User: How does a nanobody cover a site where aromatic and aliphatic side chains lie among charged ones? The target is a YopX protein domain-containing protein from Bacillota.

Target: MRMKTGKYYIGDPCYVVEDQNDWIKLLEDTNYFENKNQSYKGQPIYCGGTAYGDGCYESNKGKCYGVDAGLLGIMPVEVIDIPETEAEFLGSIETFDKDFDVEIGKGLFIFGDIIIDTRE

Starting nanobody: QVKLEESGGGLVQAGRSLRLSCAASEHLENFSPMGWFRQAPGKERESVAVIWIKSGGTSYADSVKGRFTISRDNAKKTLYLQMNSLKPEDTAVYYCAAVDRSSGYKYSWGQGTQVTVSS

Structure prediction before any mutation:
């Protein structure tokens, strides 16, 4: 999957979707993130389940990503419900200066040059 | 609603240490994550350190890595921030925050404690 250049949150989506009705609707619209095409507030997102559910998973760049809904994903900062400065420590805020590739499968998460392997 | 109360702030000389405490009204395991934020005059509030209570994973702002350590004591329902090698740039109001899992992952915030580092 190819994402547009821009600024993104990477982390558990449960931290950045504040309204419970919005969260329930997001789960329903994405078939609990099983759908290949996902959107939130009219923007493409991509989230999926971690291999072992909740935990703290380290990226290839050494950052620990906390997980409380068993999920990790990528969302444009324009759609997250909390300030970037708060989201930055719940996950990461990343700027991609060019279009980039995103892949999620069987607990492996690839967001451009950032790799989170939750199978380990 | 959970109540968070910070203590341990004060005036300290650069190069010295302080330990902040945050007492919670509930068991810490009801939250994930918990953390410390700070706000200096004229600046936006920024995250300083975060801990995921169950896993023990931590994350730190680059400006405090190696100097600050977040920890907790579940029996005392208390979150800590050990601040070593303090610099004038660390001067801010420090806030304890928790993400309450029972409230749809909303933040609860303490009232803040002032830390002032003199050169």
């Amino acid at each position: 999957m190819r994402m547009k250049t821009g600024k993104y949150y990477i982390g558990d989506p449960c931290y950045v979707v504040e309204d419970q009705n919005d969260w329930i609707k997001l789960l329903e619209d994405t078939n609990y993130f099983e759908n290949k095409n996902q959107s939130y507030k009219g923007q493409p997102i991509y989230c999926g389940g971690t291999a072992y559910g909740d935990g703290c998973y380290e990226s290839n760049k050494g950052k620990c990503y906390g997980v409380d809904a068993g999920l990790l994903g990528i969302m444009p900062v324009e759609v997250i419900d909390i300030p970037e400065t708060e989201a930055e420590f719940l996950g990461s805020i990343e700027t991609f200066d060019k279009d980039f590739d995103v892949e999620i499968g069987k607990g492996l998460f690839i967001f451009g040059d950032i790799i989170i392997d939750t199978r380990e | 609603q959970v109540k968070l109360e910070e203590s341990g702030g004060g005036l300290v000389q650069a190069g010295r240490s302080l330990r902040l405490s945050c007492a919670a009204s509930e068991h810490l395991e009801n939250f994930s994550p918990m953390g410390w934020f700070r706000q200096a005059p004229g600046k936006e509030r920024e995250s300083v350190a975060v801990i995921w209570i169950k896993s023990g994973g931590t994350s730190y702002a680059d400006s405090v890595k190696g100097r600050f350590t977040i920890s907790r004591d579940n029996a005392k329902k208390t979150l800590y921030l050990q601040m070593n090698s303090l610099k004038p740039e660390d001067t801010a109001v420090y806030y304890c925050a928790a993400v309450d899992r029972s409230s749809g992952y909303k933040y609860s915030w303490g009232q803040g404690t002032q830390v002032t580092v003199s050169s």

Model: It has to bury greasy surface while leaving polar groups with partners or water. Here the target presents Y15, F89 and L90 alongside K63, D68 and E86. All structures and binding outcomes here are predicted, not measured.

User: Call the best design so far the template. What does Y105->W do in the binder's CDR3?

Model: Y105 lies against target C14, Y15 and D68, hydrogen-bonding to the D68 backbone. The replacement is a predicted gain and enters the template. Tryptophan keeps those neighbours but bonds to the C14 backbone, and its broader ring may cover the patch better.

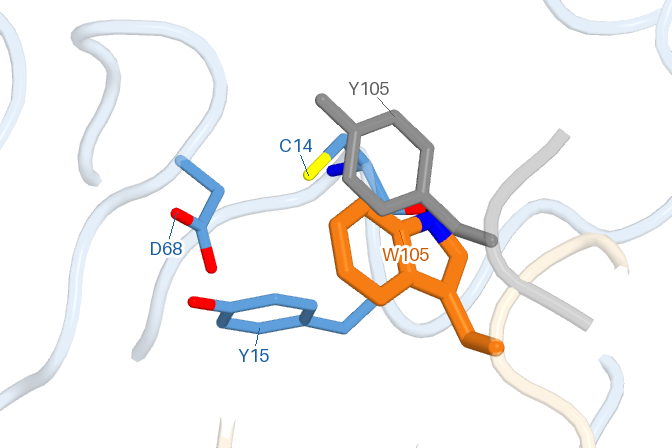
Y105->W beside target C14, Y15 and D68, with the old side chain gray, the new orange and the target blue. In every panel, a dashed line is a polar contact in that particular model; the description keeps to bonds found in a majority of the models.

User: And Y107->F, in the same loop?

Model: Y107 contacts target E86 and F89 and bonds to the E86 backbone. The modelled interface improves greatly, so F107 is kept. It also reaches target L90, suggesting that a ring without a hydroxyl settles better against this helix.

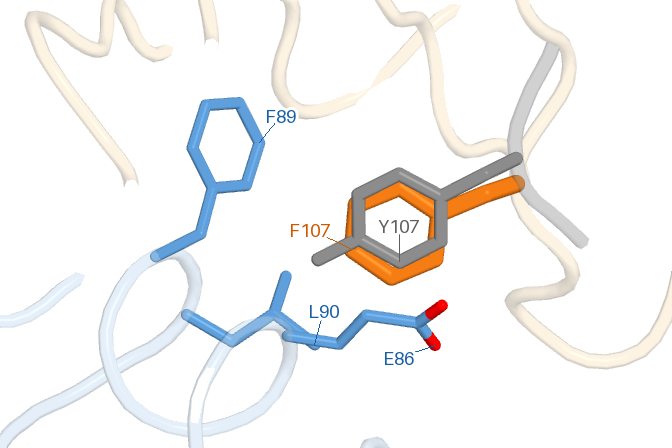
Y107->F with target E86, F89 and L90.

User: What about W52->F in CDR2?

Model: W52 hydrogen-bonds to target Y15 and rests on C56, G66 and L90. This step is expected to hurt, and the template stands. Phenylalanine loses the Y15 and L90 contacts, which may be the cost in this background.

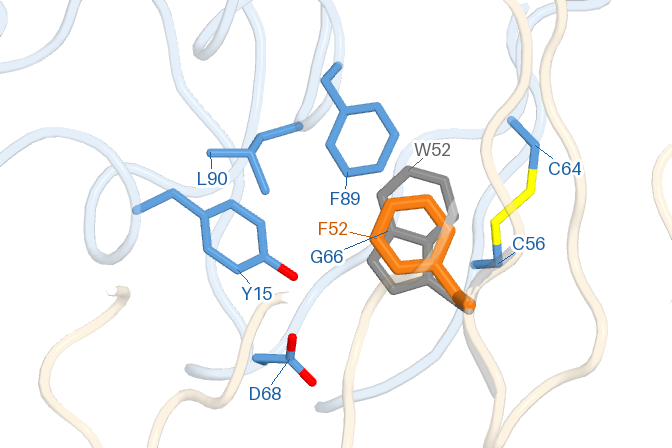
W52->F among target Y15, C56, G66 and L90.

User: Suppose S32->N, G57->Q and R101->H come together, one in each CDR?

Model: Binder S32 and R101 hydrogen-bond to target D68, R101 pairs with target D54, and G57 grazes target C56 and C64. The result is a large predicted loss. Q57 bonds to the target's C56 backbone, but N32 and H101 find no lasting partners. Abandoning the aspartates may matter, though no replacement is isolated.

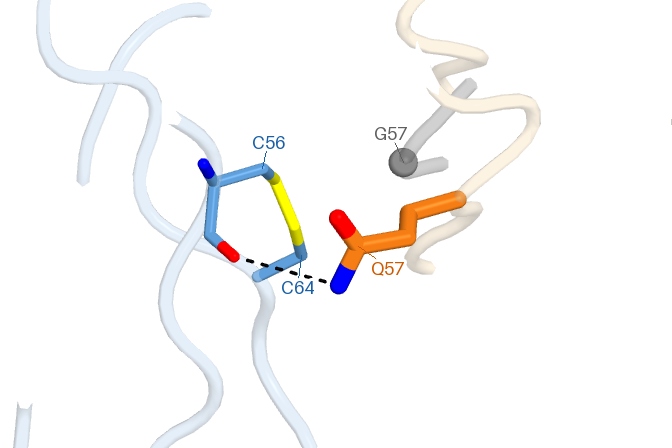
G57->Q near target C56 and C64.

User: How about P33->A in CDR1, with W52->F and W105->Y?

Model: P33 sits on target F89 and L90, while the tryptophans bond to target Y15 and the C14 backbone. This design is more likely to bind, by the model, and becomes the template. A33 makes little contact, F52 now reaches target L90, and Y105 bonds to target D68. Since F52 alone was unfavourable, its fit seems to depend on the accompanying replacements.

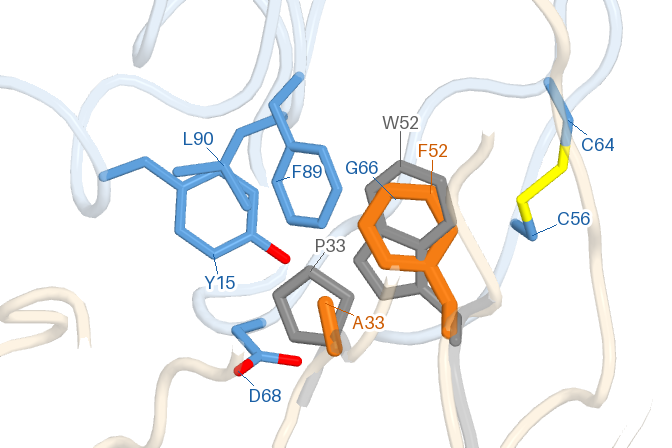
W52->F and P33->A with target C56, G66, F89 and L90.

User: What follows from F52->G?

Model: F52 covers target C56, G66 and L90. Its removal is predicted to diminish binding sharply. No reliable pose emerges, plausibly because glycine leaves that surface uncovered.

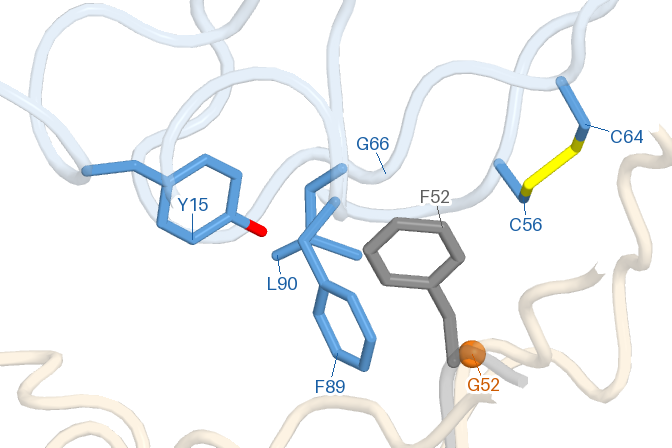
F52->G by target C56, G66 and L90.

User: And S59->G in CDR2, plus K106->I and F107->Y in CDR3?

Model: S59 hydrogen-bonds to target K63, K106 brushes target E18, and F107 lies on target E86, F89 and L90. The modelled interface deteriorates badly. G59 and I106 hold no stable contacts, and Y107 trades L90 for the E86 backbone bond. That echoes the earlier preference for phenylalanine, although the blame may be shared.

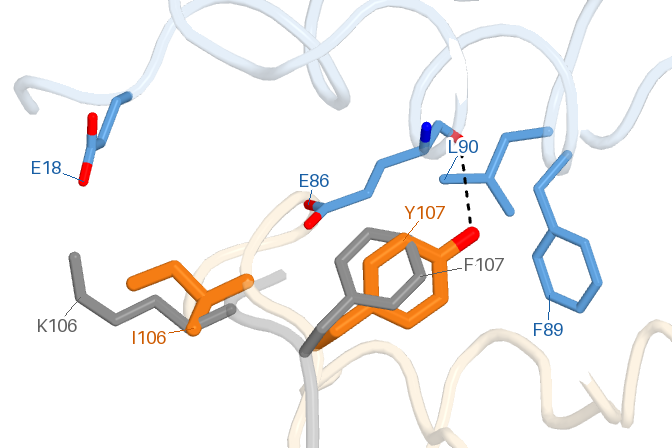
F107->Y and K106->I with target E18, E86, F89 and L90.

User: What of S32->R and G35->V in CDR1, with F52->S?

Model: S32 bonds to target D68, G35 skims target F89, and F52 meets target C56, G66 and L90. By the model, this variant is far less likely to bind, and its placement is uncertain. Losing the ring could suffice, judging from glycine, but the other replacements may contribute.

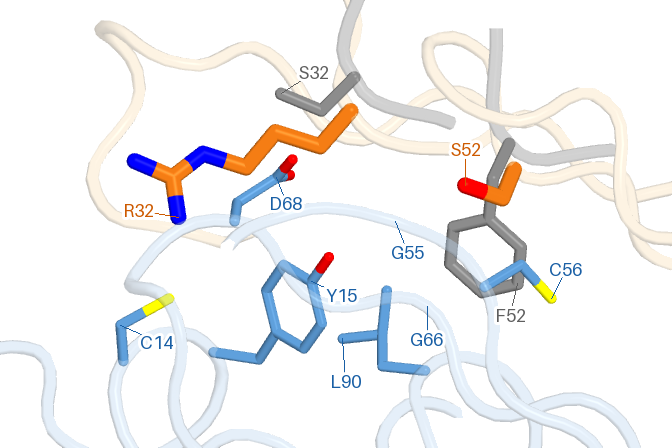
F52->S and S32->R near target C56, G66, D68 and L90.

User: How does V50->M fare in CDR2?

Model: V50 leans on target F89. The predicted loss is large. Methionine still touches F89, so the contacts do not explain it.

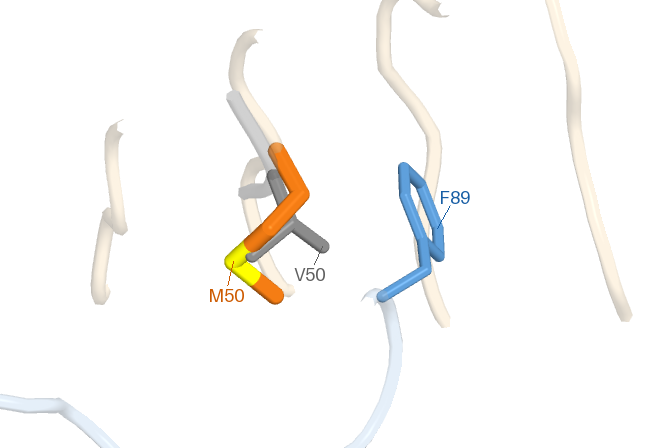
V50->M against target F89.

User: And G57->V?

Model: G57 only grazes target C56 and C64. Valine is expected to hurt considerably. It packs against both, but binder S55 loses target G55 and binder Y105 loses its bond to target D68. Added bulk may displace the loop.

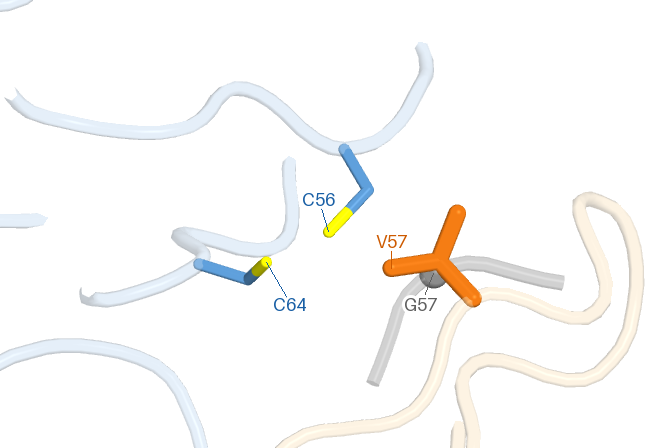
G57->V beside target C56 and C64.

User: What happens with S59->K, Y105->K and F107->Q?

Model: S59 bonds to target K63, while the rings cover the target's Y15 and F89 patches. Predicted binding diminishes steeply. K59 finds the backbone of target E88 and G91, K105 scarcely reaches target E18, and Q107 retains only target E86. Lost aromatic packing is a likely cause.

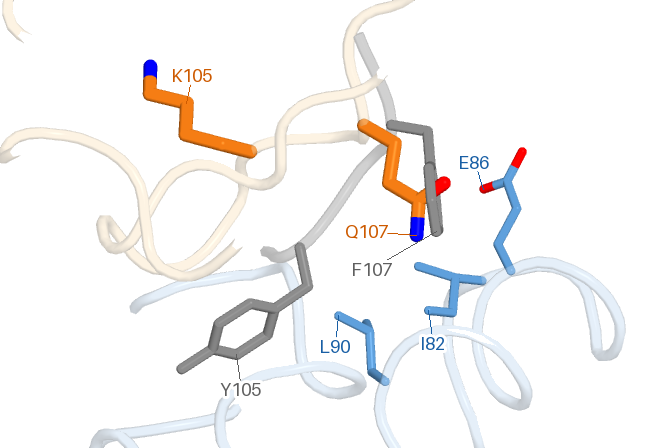
Y105->K and F107->Q near target I82, E86 and L90, with the old binder overlaid on the new pose.

User: What about Y105->F alone?

Model: Y105 touches target C14, Y15 and D68, hydrogen-bonding to the last. Predicted binding is essentially unchanged, and the template keeps tyrosine. Phenylalanine preserves the packing, while binder R101 gains salt bridges to target D54 and D68, perhaps offsetting the missing hydroxyl.

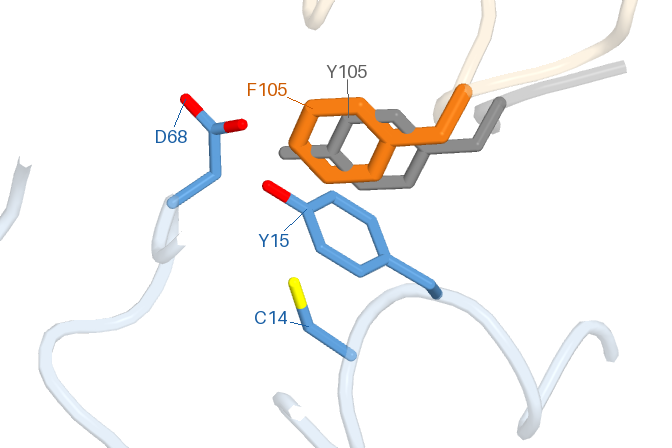
Y105->F with target C14, Y15 and D68.

User: And a step combining G57->E, R101->W and Y105->L?

Model: G57 lightly touches target C56 and C64, R101 just reaches target D68, and Y105 covers target C14, Y15 and D68. A heavy predicted loss follows. Without a trustworthy pose the cause is unclear, though added bulk, altered charge and the lost tyrosine ring are all candidates.

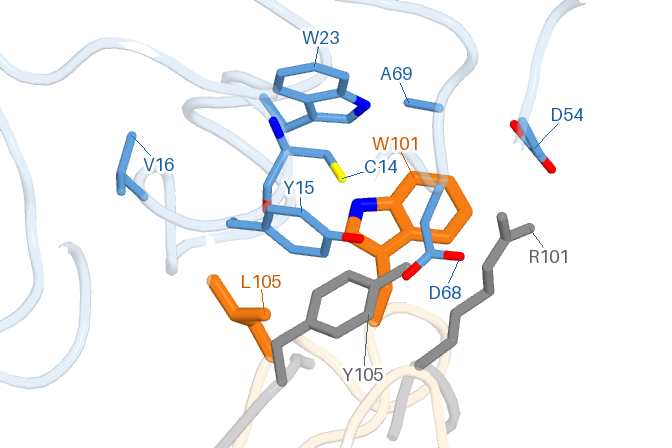
Y105->L and R101->W among target C14, Y15, D54 and D68.

User: What do S55->I and T58->A in CDR2 do alongside Y105->F?

Model: Binder S55 rests on target G55, T58 brushes target C64, and Y105 bonds to target D68. The modelled interface deteriorates markedly. I55 spreads onto target C56 and G66, A58 stays marginal, and binder S32 loses its D68 bond. F105 was neutral alone, so suspicion falls on the CDR2 pair.

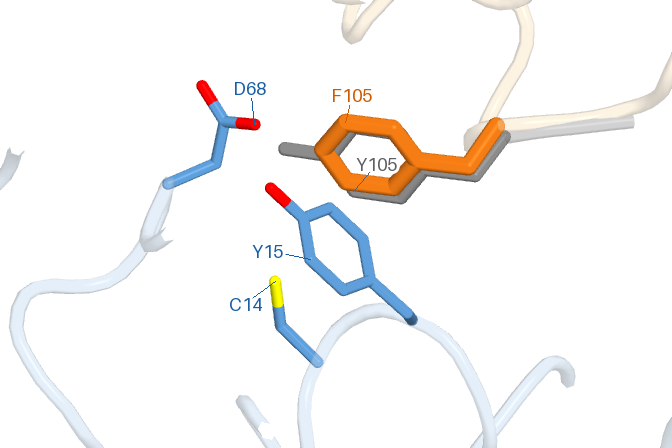
Y105->F next to target C14, Y15 and D68.

User: How about S55->G, T58->S and F107->R?

Model: S55 meets target G55, T58 skims target C64, and F107 covers target E86, F89 and L90. Together the replacements are expected to hurt severely. The smaller CDR2 residues make only faint contact. R107 forms salt bridges with target E18 and E86 but leaves F89 and L90, so charge pairing may be a poor substitute for that burial.

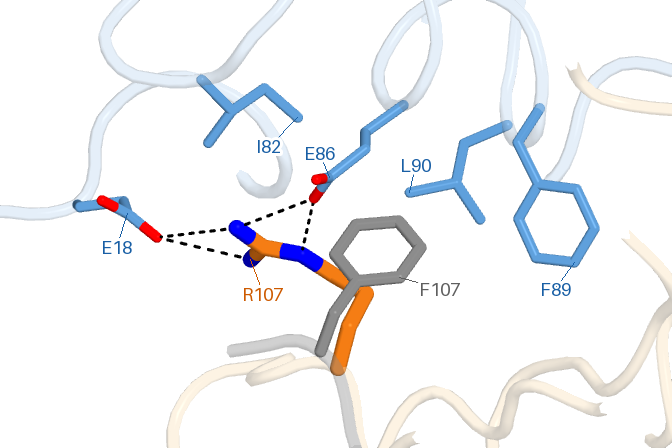
F107->R with target E18, E86, F89 and L90.

User: And F52->Y?

Model: F52 lies on target C56, G66 and L90. The variant is about as likely to bind, by the model, so the template stays. Tyrosine gives up L90 but hydrogen-bonds to the target's F89 backbone, apparently an even trade.

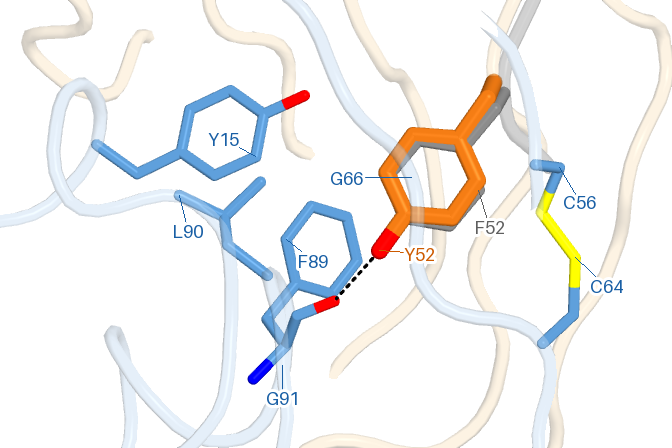
F52->Y near target C56, G66, F89 and L90.

User: Which design is best overall?

Model: The template carrying P33->A, W52->F and Y107->F, with tyrosine restored at 105. It is a large predicted gain over the start, and its interface is modelled with confidence.

Final nanobody: QVKLEESGGGLVQAGRSLRLSCAASEHLENFSAMGWFRQAPGKERESVAVIFIKSGGTSYADSVKGRFTISRDNAKKTLYLQMNSLKPEDTAVYYCAAVDRSSGYKFSWGQGTQVTVSS

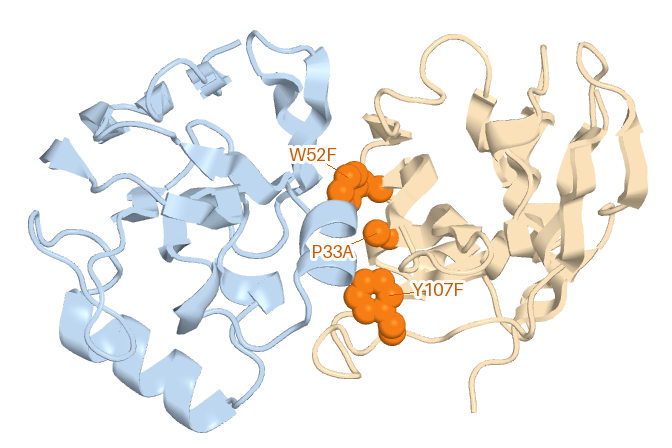
The final complex, with the target pale blue, the binder pale orange and side chains that differ from the start as orange spheres.

User: What does this target want from a binder?

Model: The predictions favour aromatic rings at binder positions 52, 105 and 107. Position 107 prefers phenylalanine against target E86, F89 and L90. Phenylalanine or tyrosine serves at 52, over target C56 and G66, and at 105, over target C14, Y15 and D68. Binder V50 and framework F37, S47 and W109 complete the packing around target E86 and F89, while serines at 32 and 59 hydrogen-bond to target D68 and K63.

The predictions disfavour exchanging those rings for small or charged side chains, lengthening binder V50 to methionine, or adding bulk at binder G57, even where new contacts appear.